# Editing a minibinder against a teleost YEATS domain-containing protein

Target, a YEATS domain-containing protein from Teleostei: PPHQCTVQVKLELGHRAQLRKKVTSEGFTHDWMVFVRGPETGDIQHFVDKVVFRLHESFPKPKRVCKEPPYKVEESGYAGFLMPIEVYFKNKEEPRKVCFNYDLFLNLEGNPPVNHLRCEKLTFNNPTKEFRRKLIKAGGVR

Starting minibinder, 85 residues: QAAQNYLSMEQLKERFEEGVAKFKKLSASFPHFDRHARFVESVMEALIALAKEQGLSSKDIAELREEARKFQRYVRRQRRELRRQ

This is the structural model for those sequences.
Amino acid sequence: PPHQCTVQVKLELGHRAQLRKKVTSEGFTHDWMVFVRGPETGDIQHFVDKVVFRLHESFPKPKRVCKEPPYKVEESGYAGFLMPIEVYFKNKEEPRKVCFNYDLFLNLEGNPPVNHLRCEKLTFNNPTKEFRRKLIKAGGVR
Amino acid sequence: QAAQNYLSMEQLKERFEEGVAKFKKLSASFPHFDRHARFVESVMEALIALAKEQGLSSKDIAELREEARKFQRYVRRQRRELRRQ
Repeated sequence: PPHQCTVQVKLELGHRAQLRKKVTSEGFTHDWMVFVRGPETGDIQHFVDKVVFRLHESFPKPKRVCKEPPYKVEESGYAGFLMPIEVYFKNKEEPRKVCFNYDLFLNLEGNPPVNHLRCEKLTFNNPTKEFRRKLIKAGGVR
Repeated sequence: QAAQNYLSMEQLKERFEEGVAKFKKLSASFPHFDRHARFVESVMEALIALAKEQGLSSKDIAELREEARKFQRYVRRQRRELRRQ
């Protein structure tokens, strides 16, 4: 069956983790940073409304909302966990968001710092004219 | 539909082992003991939930649950030892 319009955009999710020189008073051994970004060829802010990072319940204010770039969170910790990351779109109809279950792992003792990148491709079938314009402006391809 | 991580049974077991090892290394201080234990237990439960979502066998799920129970027993023993001090 014929397609009228399909647009694909790329998201990059990633994190860095590094052992601290001194353990914090709370027992945290690592610093880490998790992020969502676009590839160098595009600016995802054109179609992304906000990114929500859902940290483990043990963190203060575990729901972290980034309404504008850089979409990132920096924290200290001592073990990895699975982090839901929700990316909300500037879209007036469904889909309104996508959720990723991000594996925020830390380097084992003796191993080099983590620098991990997870590339995701989003495909939108028959987006509205308004939303399609935002996707293309962000570097989306038909 | 969101893309999800896929973790093999081997990778899941590595994450359990990592959590236990880090707990044993970090929990020398009594004030942080329960917080560390709860964090590791919560991570294990999230990994078990992921394993179920991925469709790992009931045998594999039972194995992961047994490892979580072993950790819980270890935590109870260690908590008793700390209270004796």

The site spans target strands and loops. The binder's second helix meets a largely aromatic and nonpolar patch comprising target His56, Tyr78, Ala79, Phe81 and Leu82. Its first helix reaches target Asp103, Leu108 and Glu109, and its N-terminal loop runs beside target Phe100 and Arg118.

All structures and binding effects here are model predictions, and experiments might disagree. Each variant edits the best binder so far, called the parent, and is compared with it.

## K22S and L26Q

In the binder's first helix, Lys22 grazes target His30, Tyr78, Ala79, Leu106 and Asn107, while Leu26 rests on Tyr78. The pair is predicted to be harmful. The variant cannot be placed reliably, perhaps because polar replacements cover the tyrosine poorly.

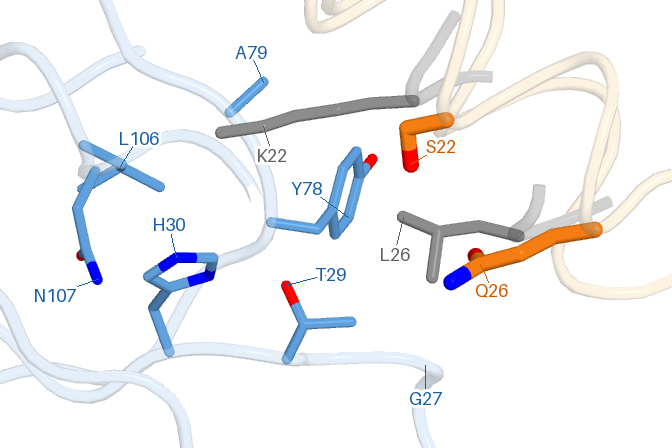
K22S and L26Q overlaid on the parent's pose near target Tyr78 and Leu106, with old side chains gray, new ones orange and target residues blue. The close-ups each come from a single predicted structure, whose polar contacts are dashed; the text counts only contacts that most of the models share.

## N5P and L26M

Binder loop residue Asn5 touches target Asp103 and hydrogen-bonds to Arg118; Leu26 contacts target Tyr78. These edits are predicted to be harmful, leaving the binding mode uncertain. Proline lacks asparagine's hydrogen-bonding side chain, which may matter.

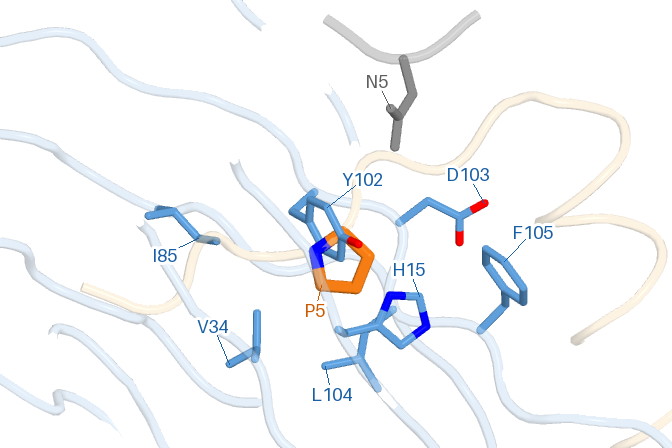
N5P overlaid on the parent's pose, with target Tyr102, Asp103 and Phe105.

## R15K and L50W

Arg15, in the binder's first helix, forms a salt bridge with target Asp103; Leu50, in the second, meets target Leu82. The predicted effect is harmful, with no dependable arrangement. Lysine keeps the charge, so altered bridge geometry or tryptophan's bulk may be responsible.

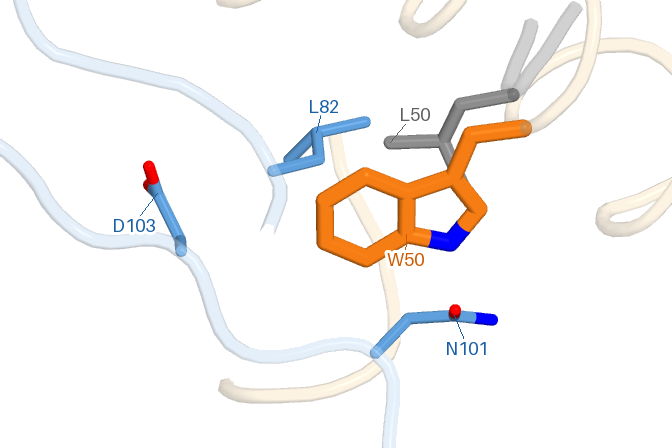
L50W with target Leu82, Asn101 and Asp103.

## A3G, R38N and L47Q

Binder Ala3 touches target Phe100 and makes a backbone hydrogen bond to Arg118. On the second helix, Arg38 lacks a steady partner and Leu47 meets target Leu82. Together the edits are predicted to be harmful. Placement becomes uncertain, possibly through a looser loop or lost nonpolar contact.

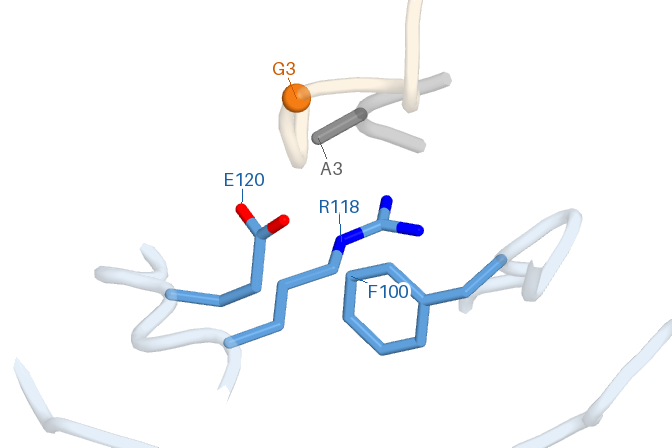
A3G with target Phe100, Arg118 and Glu120.

## Q4L and L26W

Binder loop residue Gln4 brushes target Asn101 and Arg118, and Leu26 lies against target Tyr78. This combination is predicted to be harmful and yields no reliable complex. Leucine may suit those polar neighbours poorly, or tryptophan may crowd the tyrosine.

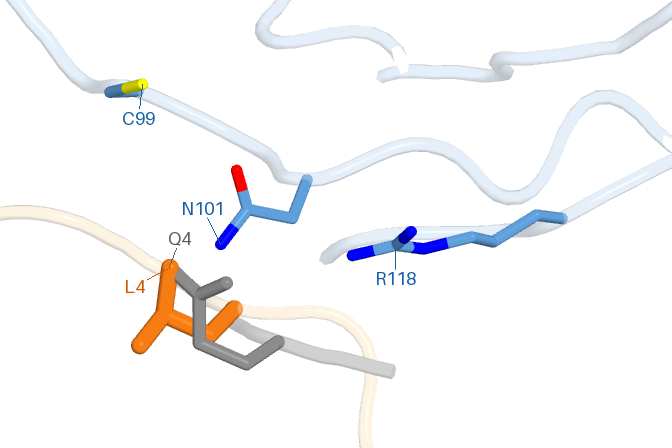
Q4L with target Cys99, Asn101 and Arg118.

## F39V and A46M

On the binder's second helix, Phe39 nestles among target His56, Tyr78, Ala79 and Phe81, while Ala46 just reaches Leu82. The prediction is a harmful change, without a settled orientation. Valine is probably too short to replace the ring, though methionine may contribute.

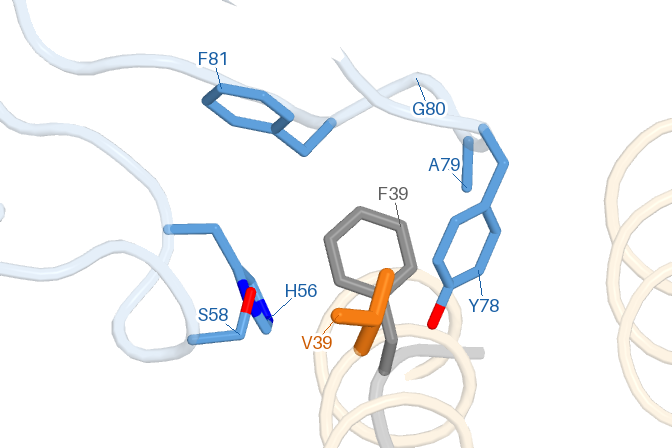
F39V with target His56, Tyr78 and Phe81.

## L7I and F39L

Binder loop residue Leu7 skims target Asp103, and Phe39 occupies the target's aromatic patch. Both edits preserve hydrophobicity. They are predicted to be harmful, and the uncertain placement suggests that shape or aromatic character also matters.

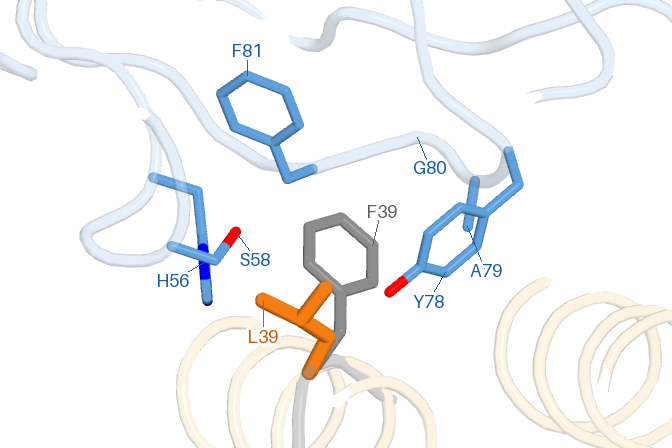
F39L overlaid on the parent's pose, with target His56, Tyr78 and Phe81.

## L26F, R35Y and F39W

Binder Leu26 and Phe39 share target Tyr78, while second-helix Arg35 lightly contacts target Glu26 and Phe28. The trio is predicted to be harmful. No trustworthy arrangement emerges; the added aromatic bulk may overfill this region.

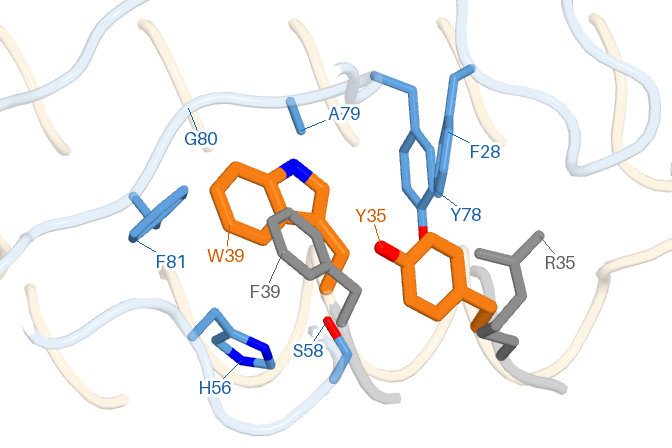
R35Y and F39W overlaid on the parent's pose, with target Phe28, His56 and Tyr78.

## L7E, K25E and L26V

Binder Leu7 lies near target Asp103, first-helix Lys25 forms a salt bridge with target Glu109, and Leu26 meets target Tyr78. The set is predicted to be harmful, leaving the complex unresolved. Glutamate beside target Asp103, the lost bridge or valine's shorter reach could each contribute.

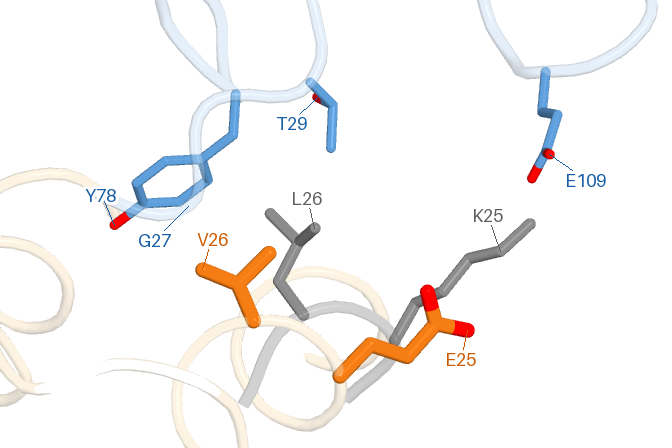
L26V and K25E with target Thr29, Tyr78 and Glu109.

## K22L and H36M

Binder Lys22 makes only glancing contacts, including with target Leu106. His36, on the second helix, leans on target Tyr78 and hydrogen-bonds to it. The pair is predicted to be very helpful, and this variant becomes the parent.

Leu22 now fits against target Leu106 and Leu108, while Met36 touches target Gly27 and Tyr78. Binder Leu7 and Arg15 gain packing with target Asp103, Asn5 shifts its packing from there to target Arg118, and binder Ser42 loses packing with target His56. Replacing a loosely engaged charge with leucine among leucines plausibly helps, but neither edit is tested alone.

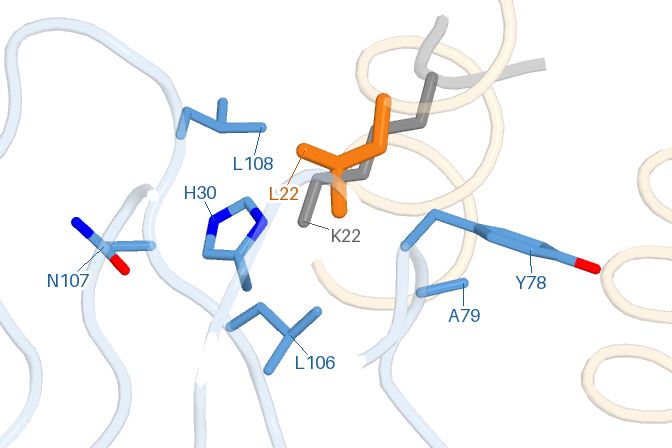
K22L with target Tyr78, Leu106 and Leu108.

## N5I, L26Q and F39Y

The parent's Asn5 hydrogen-bonds to target Arg118 and the Asn101 backbone. Its Leu26 meets target Tyr78, and its Phe39 fills the aromatic patch. These edits are predicted to be harmful.

Ile5 keeps its neighbours without the hydrogen bonds, and Gln26 moves to target Thr29. Tyr39 gains a hydrogen bond to the target's Ala79 backbone but loses Ser58 and Phe81, while binder Phe30 leaves target Val23. The new bond apparently cannot repay these losses.

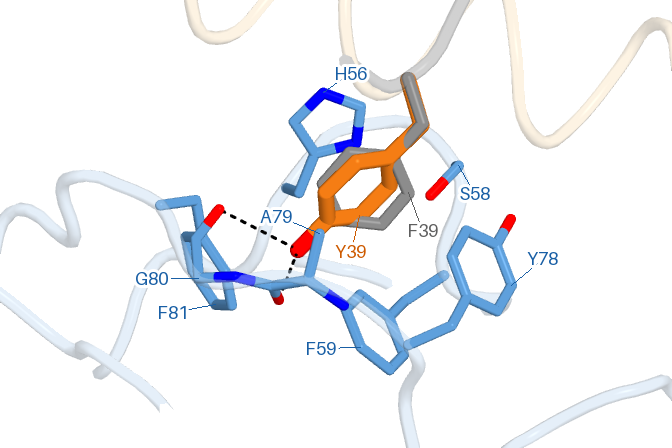
F39Y with target Ser58, Ala79 and Phe81.

## Q1M and N5D

Gln1, at the binder's tip, grazes target Val98 and Thr123; Asn5 hydrogen-bonds to target Asn101 and Arg118. The predicted effect is helpful, and both edits pass into the new parent.

Met1 reaches target Phe89, Pro95, Val98, Leu122 and Phe124. Asp5 keeps the bond to the target's Asn101 backbone and forms a salt bridge with Arg118. Binder Gln4 adds a backbone hydrogen bond to that arginine, while binder Phe30 loses target Val23. Either nonpolar burial or charge pairing could explain the gain.

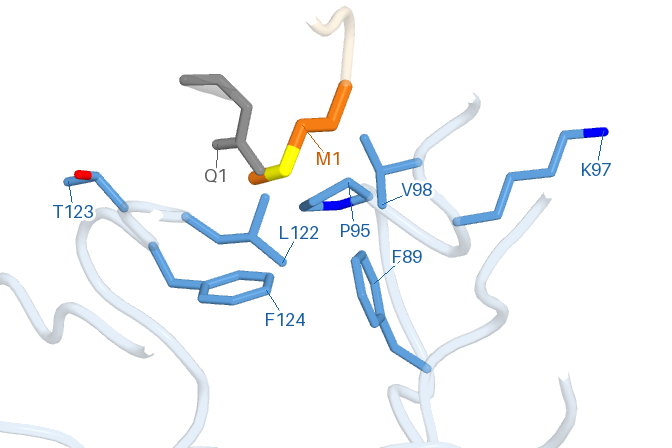
Q1M with target Phe89, Val98 and Phe124, the old binder overlaid on the new pose.

## M1Q, K25E and M36A

Binder Met1 occupies its nonpolar cluster, Lys25 pairs with target Glu109, and Met36 contacts target Tyr78. The combination is predicted to be strongly helpful and becomes the parent.

Gln1 has no steady partner, Glu25 sits near the like charge of target Glu109, and Ala36 still touches target Tyr78. Binder Gln4 gains packing with target Arg118 and a hydrogen bond to the Cys119 backbone. Binder Ala2 replaces Ala3 against target Phe100, and binder Arg35 loses a bond to the target's Glu26 backbone. A smaller residue 36 might improve seating, but the contacts do not explain so large a gain.

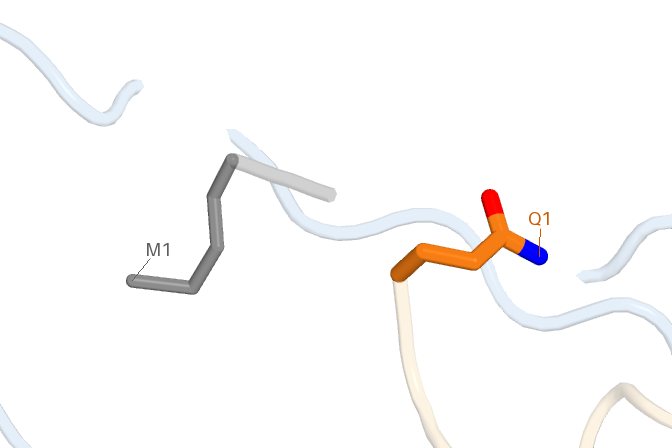
M1Q, the old binder overlaid on the new pose, with no target residue close enough to draw.

## E18R and I61V

Glu18, on the binder's first helix, brushes target Phe105, Leu106 and Leu108; third-helix Ile61 has no lasting target contact. The pair is predicted to be very harmful, with no reliable placement. Arginine may fit this nonpolar edge poorly, or valine may disturb the binder's fold.

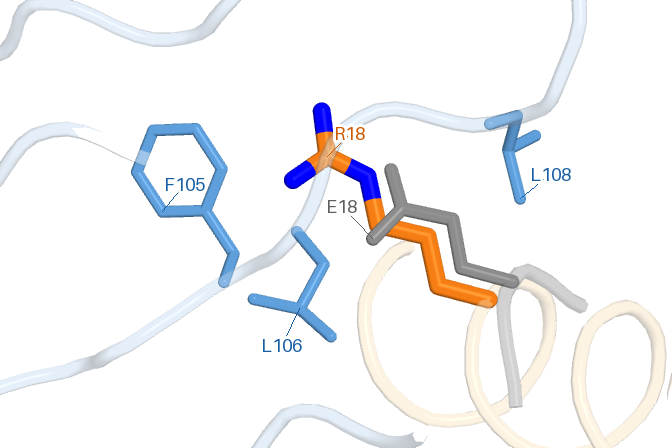
E18R with target Phe105, Leu106 and Leu108.

## L7V and E18R

The parent's Leu7 rests against target Asp103, while its Glu18 borders target Leu108. A strongly harmful effect is predicted, and the binding mode is again uncertain. The repetition casts suspicion on Arg18, although shortening residue 7 may also cost contact.

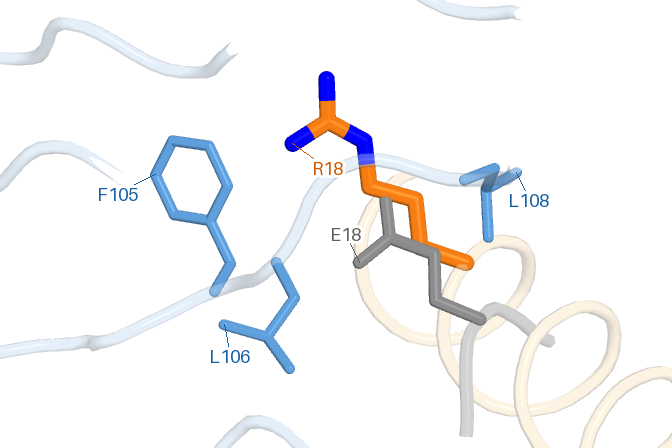
E18R beside target Phe105, Leu106 and Leu108.

## L7I and R35F

Binder Leu7 contacts target Asp103, and Arg35 now skims target Tyr78. These edits are predicted to be very harmful. Without a dependable structure, altered branching in the loop and lost charge on the helix both remain possible causes.

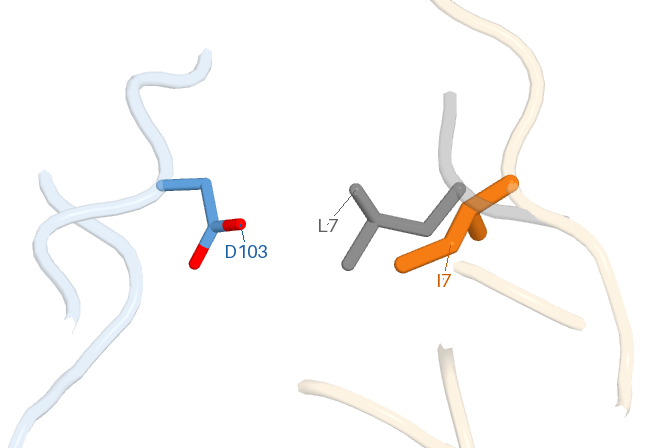
L7I overlaid on the parent's pose, with target Asp103.

## E18R and H32W

Binder Glu18 lies at the edge of target Leu106 and Leu108, and loop residue His32 touches target Glu26. This change is predicted to be strongly harmful, leaving no settled complex. Arg18 is again a suspect, though tryptophan could crowd the target's loop.

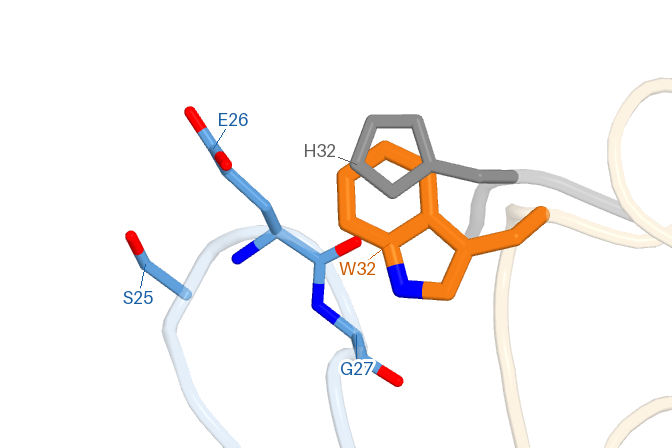
H32W with target Ser25, Glu26 and Gly27.

## The resulting design

The best design overall is the M1Q, K25E and M36A variant, which differs from the start by N5D, K22L, K25E and H36A. It is predicted to be far better than the start, with a confidently modelled interface.

Final sequence: QAAQDYLSMEQLKERFEEGVALFKELSASFPHFDRAARFVESVMEALIALAKEQGLSSKDIAELREEARKFQRYVRRQRRELRRQ

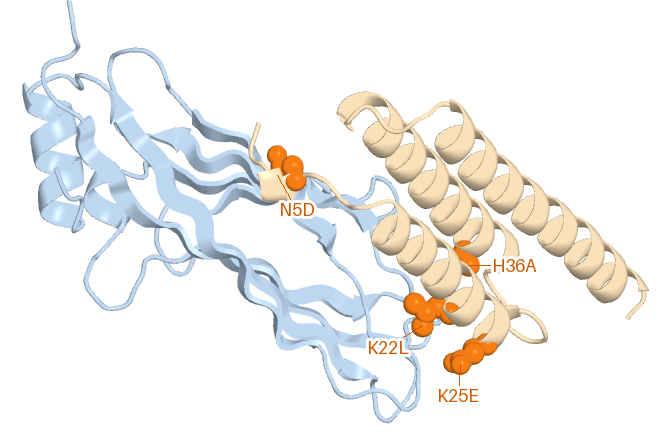
The final complex, with the target pale blue, the binder pale orange and side chains that differ from the start as orange spheres.

## What this target wants

The predictions favor closely fitted nonpolar side chains on the helices. Binder Phe39 sits among target His56, Tyr78 and Phe81, flanked by binder Leu26, a small Ala36 and Val43. Binder Leu22 meets target Leu106 and Leu108, while binder Leu47 and Leu50 cover target Leu82.

Along the target's strands they favor polar partners: binder Gln4 for hydrogen bonds, Asp5 opposite target Arg118, and Arg15 opposite target Asp103, with binder Leu7 alongside. The salt bridge from binder position 25 and the nonpolar contacts of position 1 appear dispensable.

The predictions discourage arginine at binder position 18 and replacement of Leu7, Leu26 or Phe39, even by similar residues. Because every variant combines edits, each of these preferences remains an inference.